Nanobody edits against a CheW-like domain-containing protein

Target, a CheW-like domain-containing protein: MAQASPATRELKCLVLPMSGRALIVPNVAVAEIVTQQDVTQQSNAPDWLLGTGTWRGLEIPLIAFDRLCGERDAAPERTGRFVVMYGLEGEGAPPFYGVRIDALPRTETVDPQKLRPAEGSPHDSPLVAARASVGDRECLVPAFGRLGHELTRHIGRRA

Starting nanobody (VHH): QVQLQESGGGLVQPGGSLRLSCAASGSISGFFEMGWYRQPPGKQREWVATILLFGMTVYADSVKGRFAISRDNAKNTVYLQMNDLKPEDTAVYYCNAVEFFRNSWGQGTQVTVSS

A model of the two together, with the target as the first chain:
Amino acid sequence: MAQASPATRELKCLVLPMSGRALIVPNVAVAEIVTQQDVTQQSNAPDWLLGTGTWRGLEIPLIAFDRLCGERDAAPERTGRFVVMYGLEGEGAPPFYGVRIDALPRTETVDPQKLRPAEGSPHDSPLVAARASVGDRECLVPAFGRLGHELTRHIGRRA
Amino acid sequence: QVQLQESGGGLVQPGGSLRLSCAASGSISGFFEMGWYRQPPGKQREWVATILLFGMTVYADSVKGRFAISRDNAKNTVYLQMNDLKPEDTAVYYCNAVEFFRNSWGQGTQVTVSS
């Protein structure tokens, strides 16, 4: 039995500041905010896949979502501030991954009626599902399924 | 949690066409992503196509130009039009939906391309 719920109209989210843009993700998708996370770089990875890091005894991928959106603003970093996300369930998908941030996240609510299409940029559109205005800031909603697929492609299951 | 049911699979000759449908148990107007995956015999499931909330489409290289994904929010249905089918397109095809964070899968429909 499907039910109408006010919870789907107002979502408690975190705004993740990045270079040039901000992400907005639901609170329930966030495992931890890590202010100092070491990055082990990978030489054959796309620019947005910074590498891996050890988090709570697990090896997790670390990404720069702003680079996925076409921002090319920083040299690779060996340490940084990350939000550790729960991965989407799926065969071969990493159970956790980190998203680089450049300032501490803020809690916000999202009105689904304010969602807008992604801009026409190829770099933004396939991995951005929507945009949301939050206060005076435009935030990007990730395409979590597409992101999980891209992570699986480049990290894969350990065979 | 939404339920997904694929249909439209079957046996077709090389060069032929099929149209797959994925009917959802509820409204799909809020689904951020919907897509199709396939599992060829003896191989891992692979991505085929995605349609995003506002209609942007993305395709795997192996099907680009031959397959077209579309969505009909009024019918709560996603389609995969498959043209110029090849034997390597033989697989079980699965529908997938992502509601912001939550991932749902259908049961699959068999497509067999054989002469």

The site centred on a target helix beginning at F144, G145 and R146. Around it lay the target's L115 to A118 and D124 to V128 loops, and a patch including A29, Y86, L88 and E89. In the starting nanobody, CDR1 and the framework met the helix, CDR2 met the two loops, and CDR3 covered the patch.

Numbering is sequential along each chain and follows no antibody scheme. All structures and outcomes were computed rather than measured, so experiments might disagree.

1. F32S+N103Y changed CDR1's F32, which rested on target L115, A129 and V141, and CDR3's N103, which hydrogen-bonded to the target's E89 backbone. The pair made for a worse predicted binder than the start. No reliable pose emerged, and either the lost hydrophobic ring or the replaced amide could have been responsible.

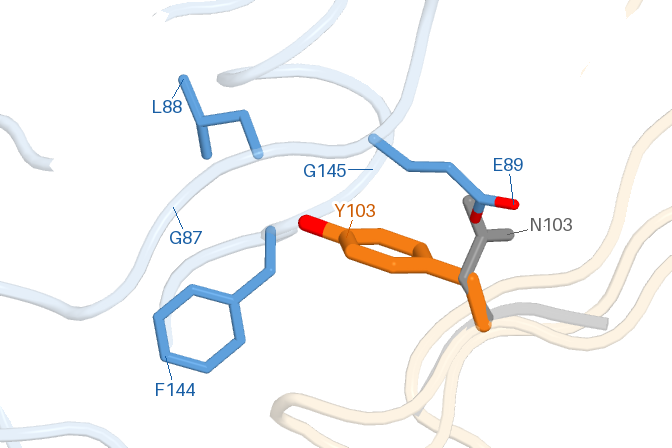
N103Y beside target L88 and E89, with the old side chain gray, the new one orange and target residues blue. Throughout, dashed lines are the polar contacts of just the one model drawn; the text follows the consensus of the predictions, so the two can differ.

2. M56L+V98S+F100Y altered CDR2's M56, against target S125 and P126, and CDR3's V98 and F100, against target L88 and a hydrophobic cluster including V141 and F144, respectively. This variant was predicted to bind far more weakly than the running best, still the starting design. It could not be placed confidently; adding hydroxyls against nonpolar surface may have contributed.

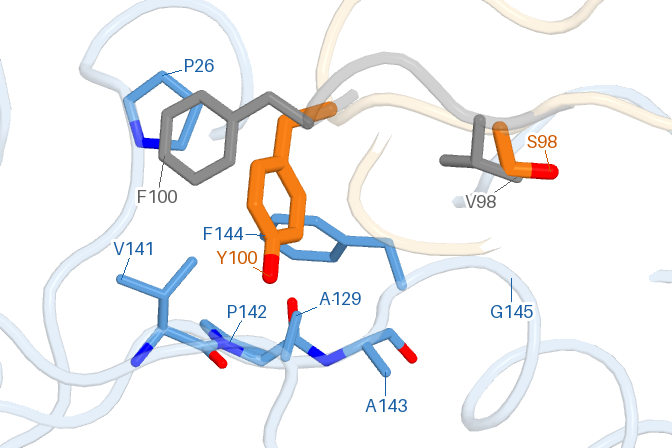
F100Y+V98S laid onto the earlier pose, near target P26, V141 and F144.

3. V58L enlarged a CDR2 residue lying on target P126. With it in place, modelled binding was about the same as for the running best, and the edit was not kept. Leucine also reached target R146, while binder L52 lost target P126, so gain and loss may have cancelled.

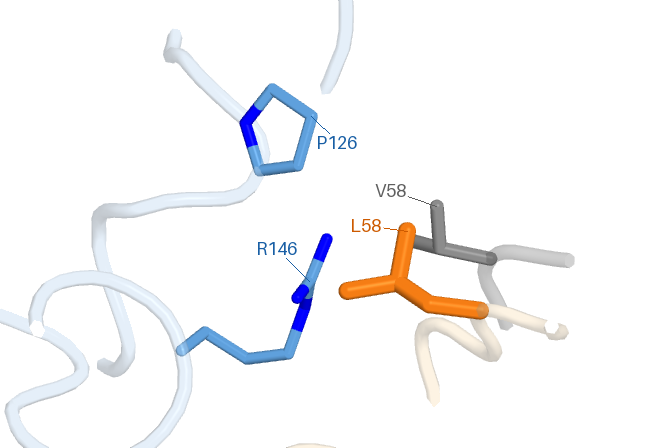
V58L with target P126 and R146.

4. F54L+M56S+F101R changed CDR2's F54, on target L115 to P117, and M56, on target S125 and P126, plus CDR3's F101, on target P26, A29, Y86 and L88. Binding was expected to be stronger, and this became the running best. In a shifted pose, L54 kept the old partners, S56 only grazed the target, and binder F32 lost its contacts. R101 lay on target Y86 and made a salt bridge and a backbone-to-backbone hydrogen bond with target E89. That charge pairing plausibly helped, though no edit was isolated.

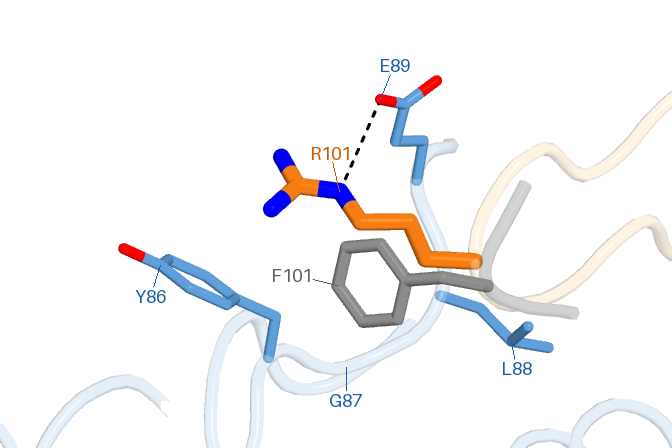
F101R near target Y86 and E89, with the old binder laid onto the new pose.

5. L54R+S56G+V98W replaced L54, on target L115 to P117, S56, brushing target P117 to E119, and V98, now on target G145. The edits made for a far worse predicted binder, with no dependable pose. Tryptophan may have crowded the helix, or arginine may have suited the loop's nonpolar surface poorly.

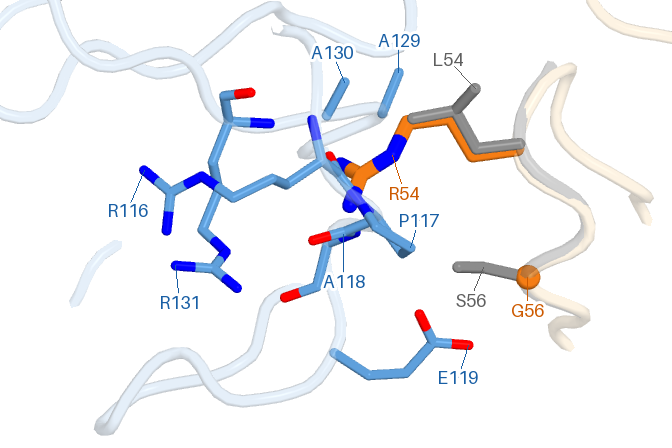
L54R+S56G laid onto the earlier pose, near target R116, P117 and E119.

6. E33S+L54V+S56R changed the same two loop-facing CDR2 residues and CDR1's E33, which hydrogen-bonded to the target backbone at F144, G145 and R146. The variant was predicted to bind far more weakly than the running best, and its placement was uncertain. A helix's first turn exposes backbone NH groups that suit a carboxylate, so losing glutamate was a plausible cause among the three.

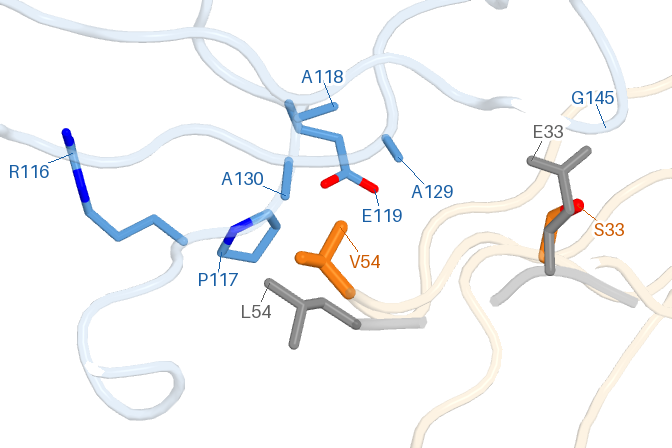
L54V+E33S laid onto the earlier pose, near target P117, A129 and G145.

7. E33L+T57I replaced that helix-bound glutamate and CDR2's T57, which had no steady target contact. With both in place, computed binding was far weaker than for the running best. No trustworthy pose resulted, but a leucine side chain cannot accept hydrogen bonds, which again suggested position 33.

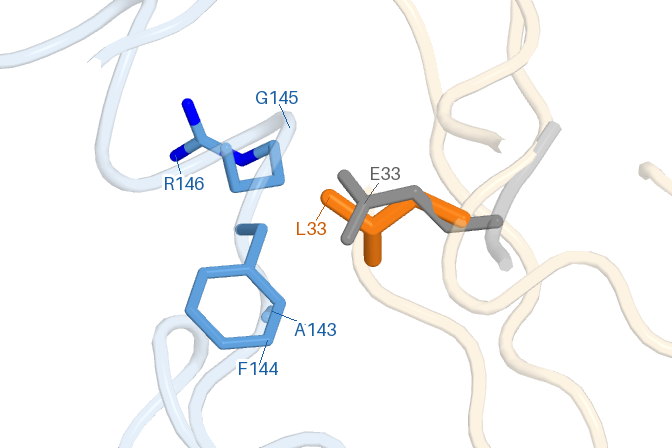
E33L laid onto the earlier pose, beside target A143 to R146.

8. F100K+R102K edited CDR3, where F100 now sat on target V28 and A29 and R102 skimmed target E89. Binding was expected to be far weaker than the running best's. The new contacts could not be established; putting charged lysine against a nonpolar patch seemed the likelier problem.

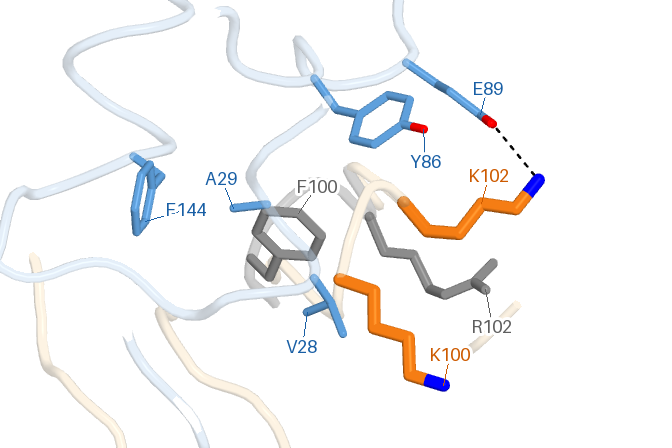
F100K+R102K near target V28, A29 and E89.

9. M34I+E99V changed a CDR1 and a CDR3 residue, neither in steady contact with the target. The pair made for a better predicted binder and joined the running best. Neither new residue made steady contact either, so the contacts did not explain the gain. An effect on the binder's loop conformations was one possibility.

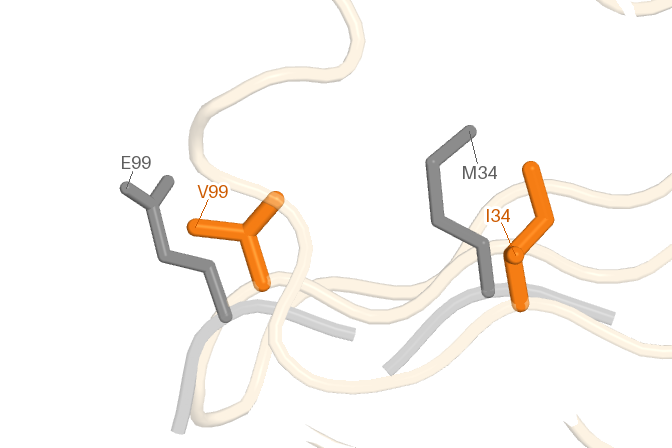
M34I+E99V, with no target residue close enough to draw.

10. F32L+R101F+R102K replaced F32, now off the interface, R101, engaged with target Y86 and E89, and R102, barely reaching target E89. This binder was predicted to bind far more weakly than the running best. The pose shifted: F101 lay on target Y86 and L88 without the bonds to E89, and binder F100 lost target A29. Giving up arginine's polar interactions probably contributed.

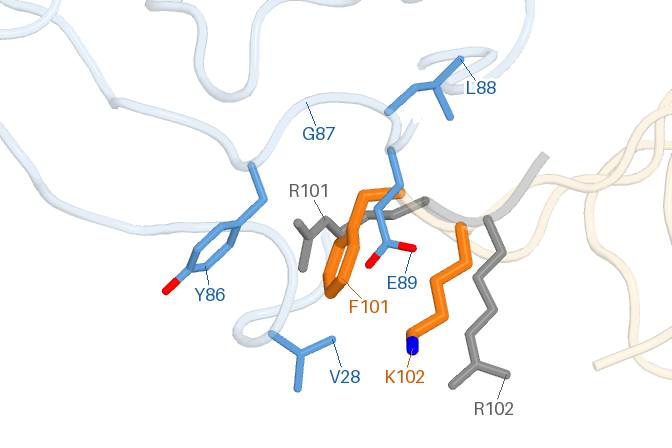
R101F+R102K near target Y86, L88 and E89.

11. S56R changed a CDR2 serine that by now hydrogen-bonded to target E119. With it in place, predicted binding was stronger, and the edit was carried forward. Arginine lay along target A118 and hydrogen-bonded to the target backbone at D124, S125 and V128, while framework Y37 gained a hydrogen bond to target R146. Its length and multiple donors likely suited the loop's carbonyls. In hindsight, trial 6 probably suffered from its other edits.

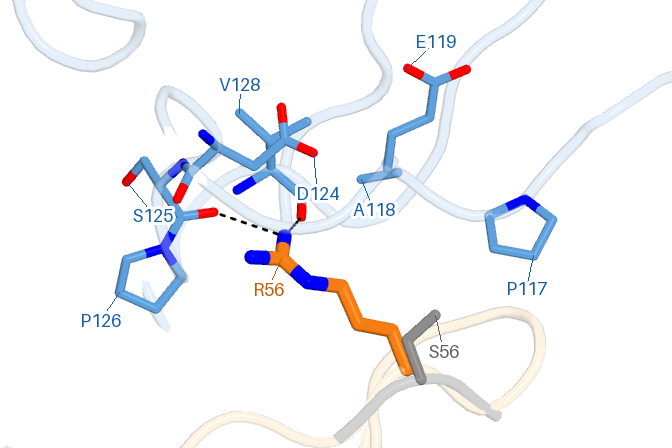
S56R with target A118, D124, S125 and V128.

12. F32V+E33S altered the noncontacting F32 and the helix-bound E33 in CDR1. Binding was expected to be far weaker than the running best's. Neither new residue held a target contact, the pose moved, and binder Y37 and T50 lost their interactions with target R146. Short, neutral serine apparently could not stand in for glutamate.

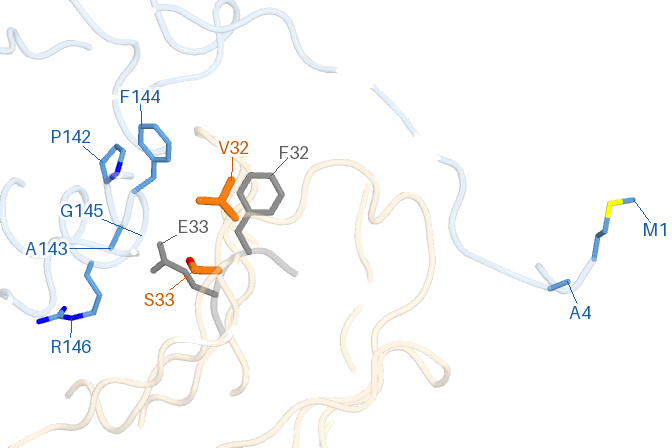
E33S+F32V near target A4 and A143 to R146.

13. E33F changed only the glutamate bonded to the target's F144 to R146 backbone. It made for a far worse predicted binder, lacking a reliable pose. This isolated position 33 and, alongside the serine and leucine variants, suggested that hydrogen bonding and charge mattered there more than filling space.

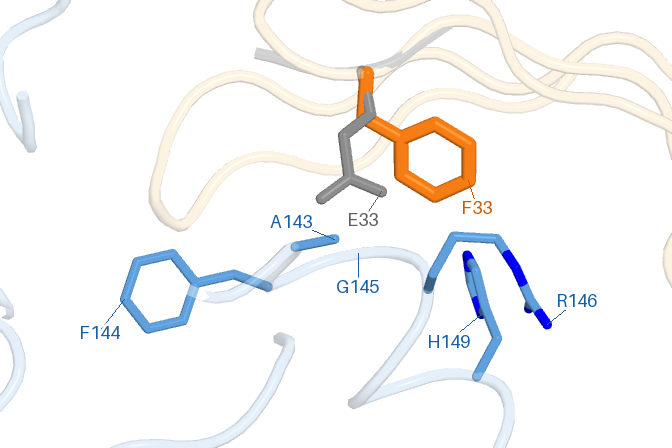
E33F laid onto the earlier pose, near target F144, G145 and R146.

14. F32L+R56S replaced the noncontacting F32 and the R56 that held the target's D124 to V128 loop. The variant was predicted to bind more weakly than the running best. Serine bonded only to the target's A118 backbone, although binder F31 and V98 gained packing elsewhere. Given trial 11, losing arginine's reach was the likely cause.

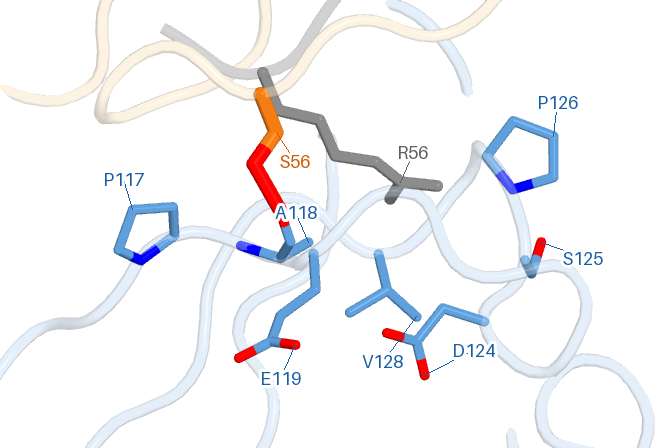
R56S with target A118, D124, S125 and V128.

15. N96D changed the base of CDR3, where asparagine lay against target H149 and hydrogen-bonded to it. With it in place, modelled binding was far weaker than for the running best, and no pose could be trusted. Aspartate is nearly the same size, so the added charge or the missing hydrogen-bond donor was probably responsible.

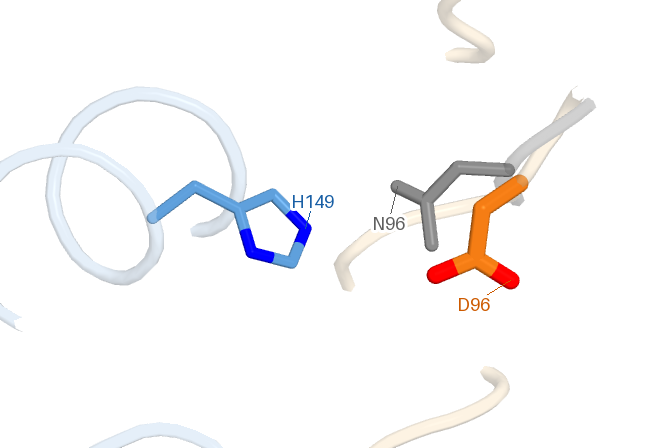
N96D laid onto the earlier pose, beside target H149.

The overall best came from trial 11. It carried M34I+F54L+M56R+E99V+F101R and was predicted to bind far better than the start, with a confidently modelled interface.

Final nanobody: QVQLQESGGGLVQPGGSLRLSCAASGSISGFFEIGWYRQPPGKQREWVATILLLGRTVYADSVKGRFAISRDNAKNTVYLQMNDLKPEDTAVYYCNAVVFRRNSWGQGTQVTVSS

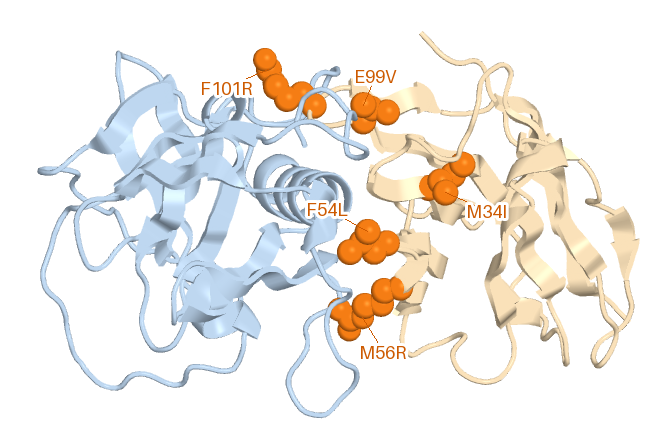
The final complex, with the target pale blue, the binder pale orange and side chains differing from the start as orange spheres.

The predictions favored a binder that satisfied the target's exposed backbone: glutamate at binder position 33 for the helix start at F144 to R146, and arginine at 56 for the D124 to V128 loop. They also favored neutral asparagine at 96 beside target H149. Single edits supported all three.

Evidence from combined edits was less direct. It favored arginine at 101 near target E89, leucine at 54 on target L115 to P117, compact valine at 98 against target G145, and phenylalanine at 100 on target V28 and A29. Binder I34 and V99 helped as a pair without steady contact. The changes to avoid were removing the carboxylate at 33, introducing one at 96 and shortening R56, and probably also adding bulk at 98 or charge at the hydrophobic positions 54 and 100.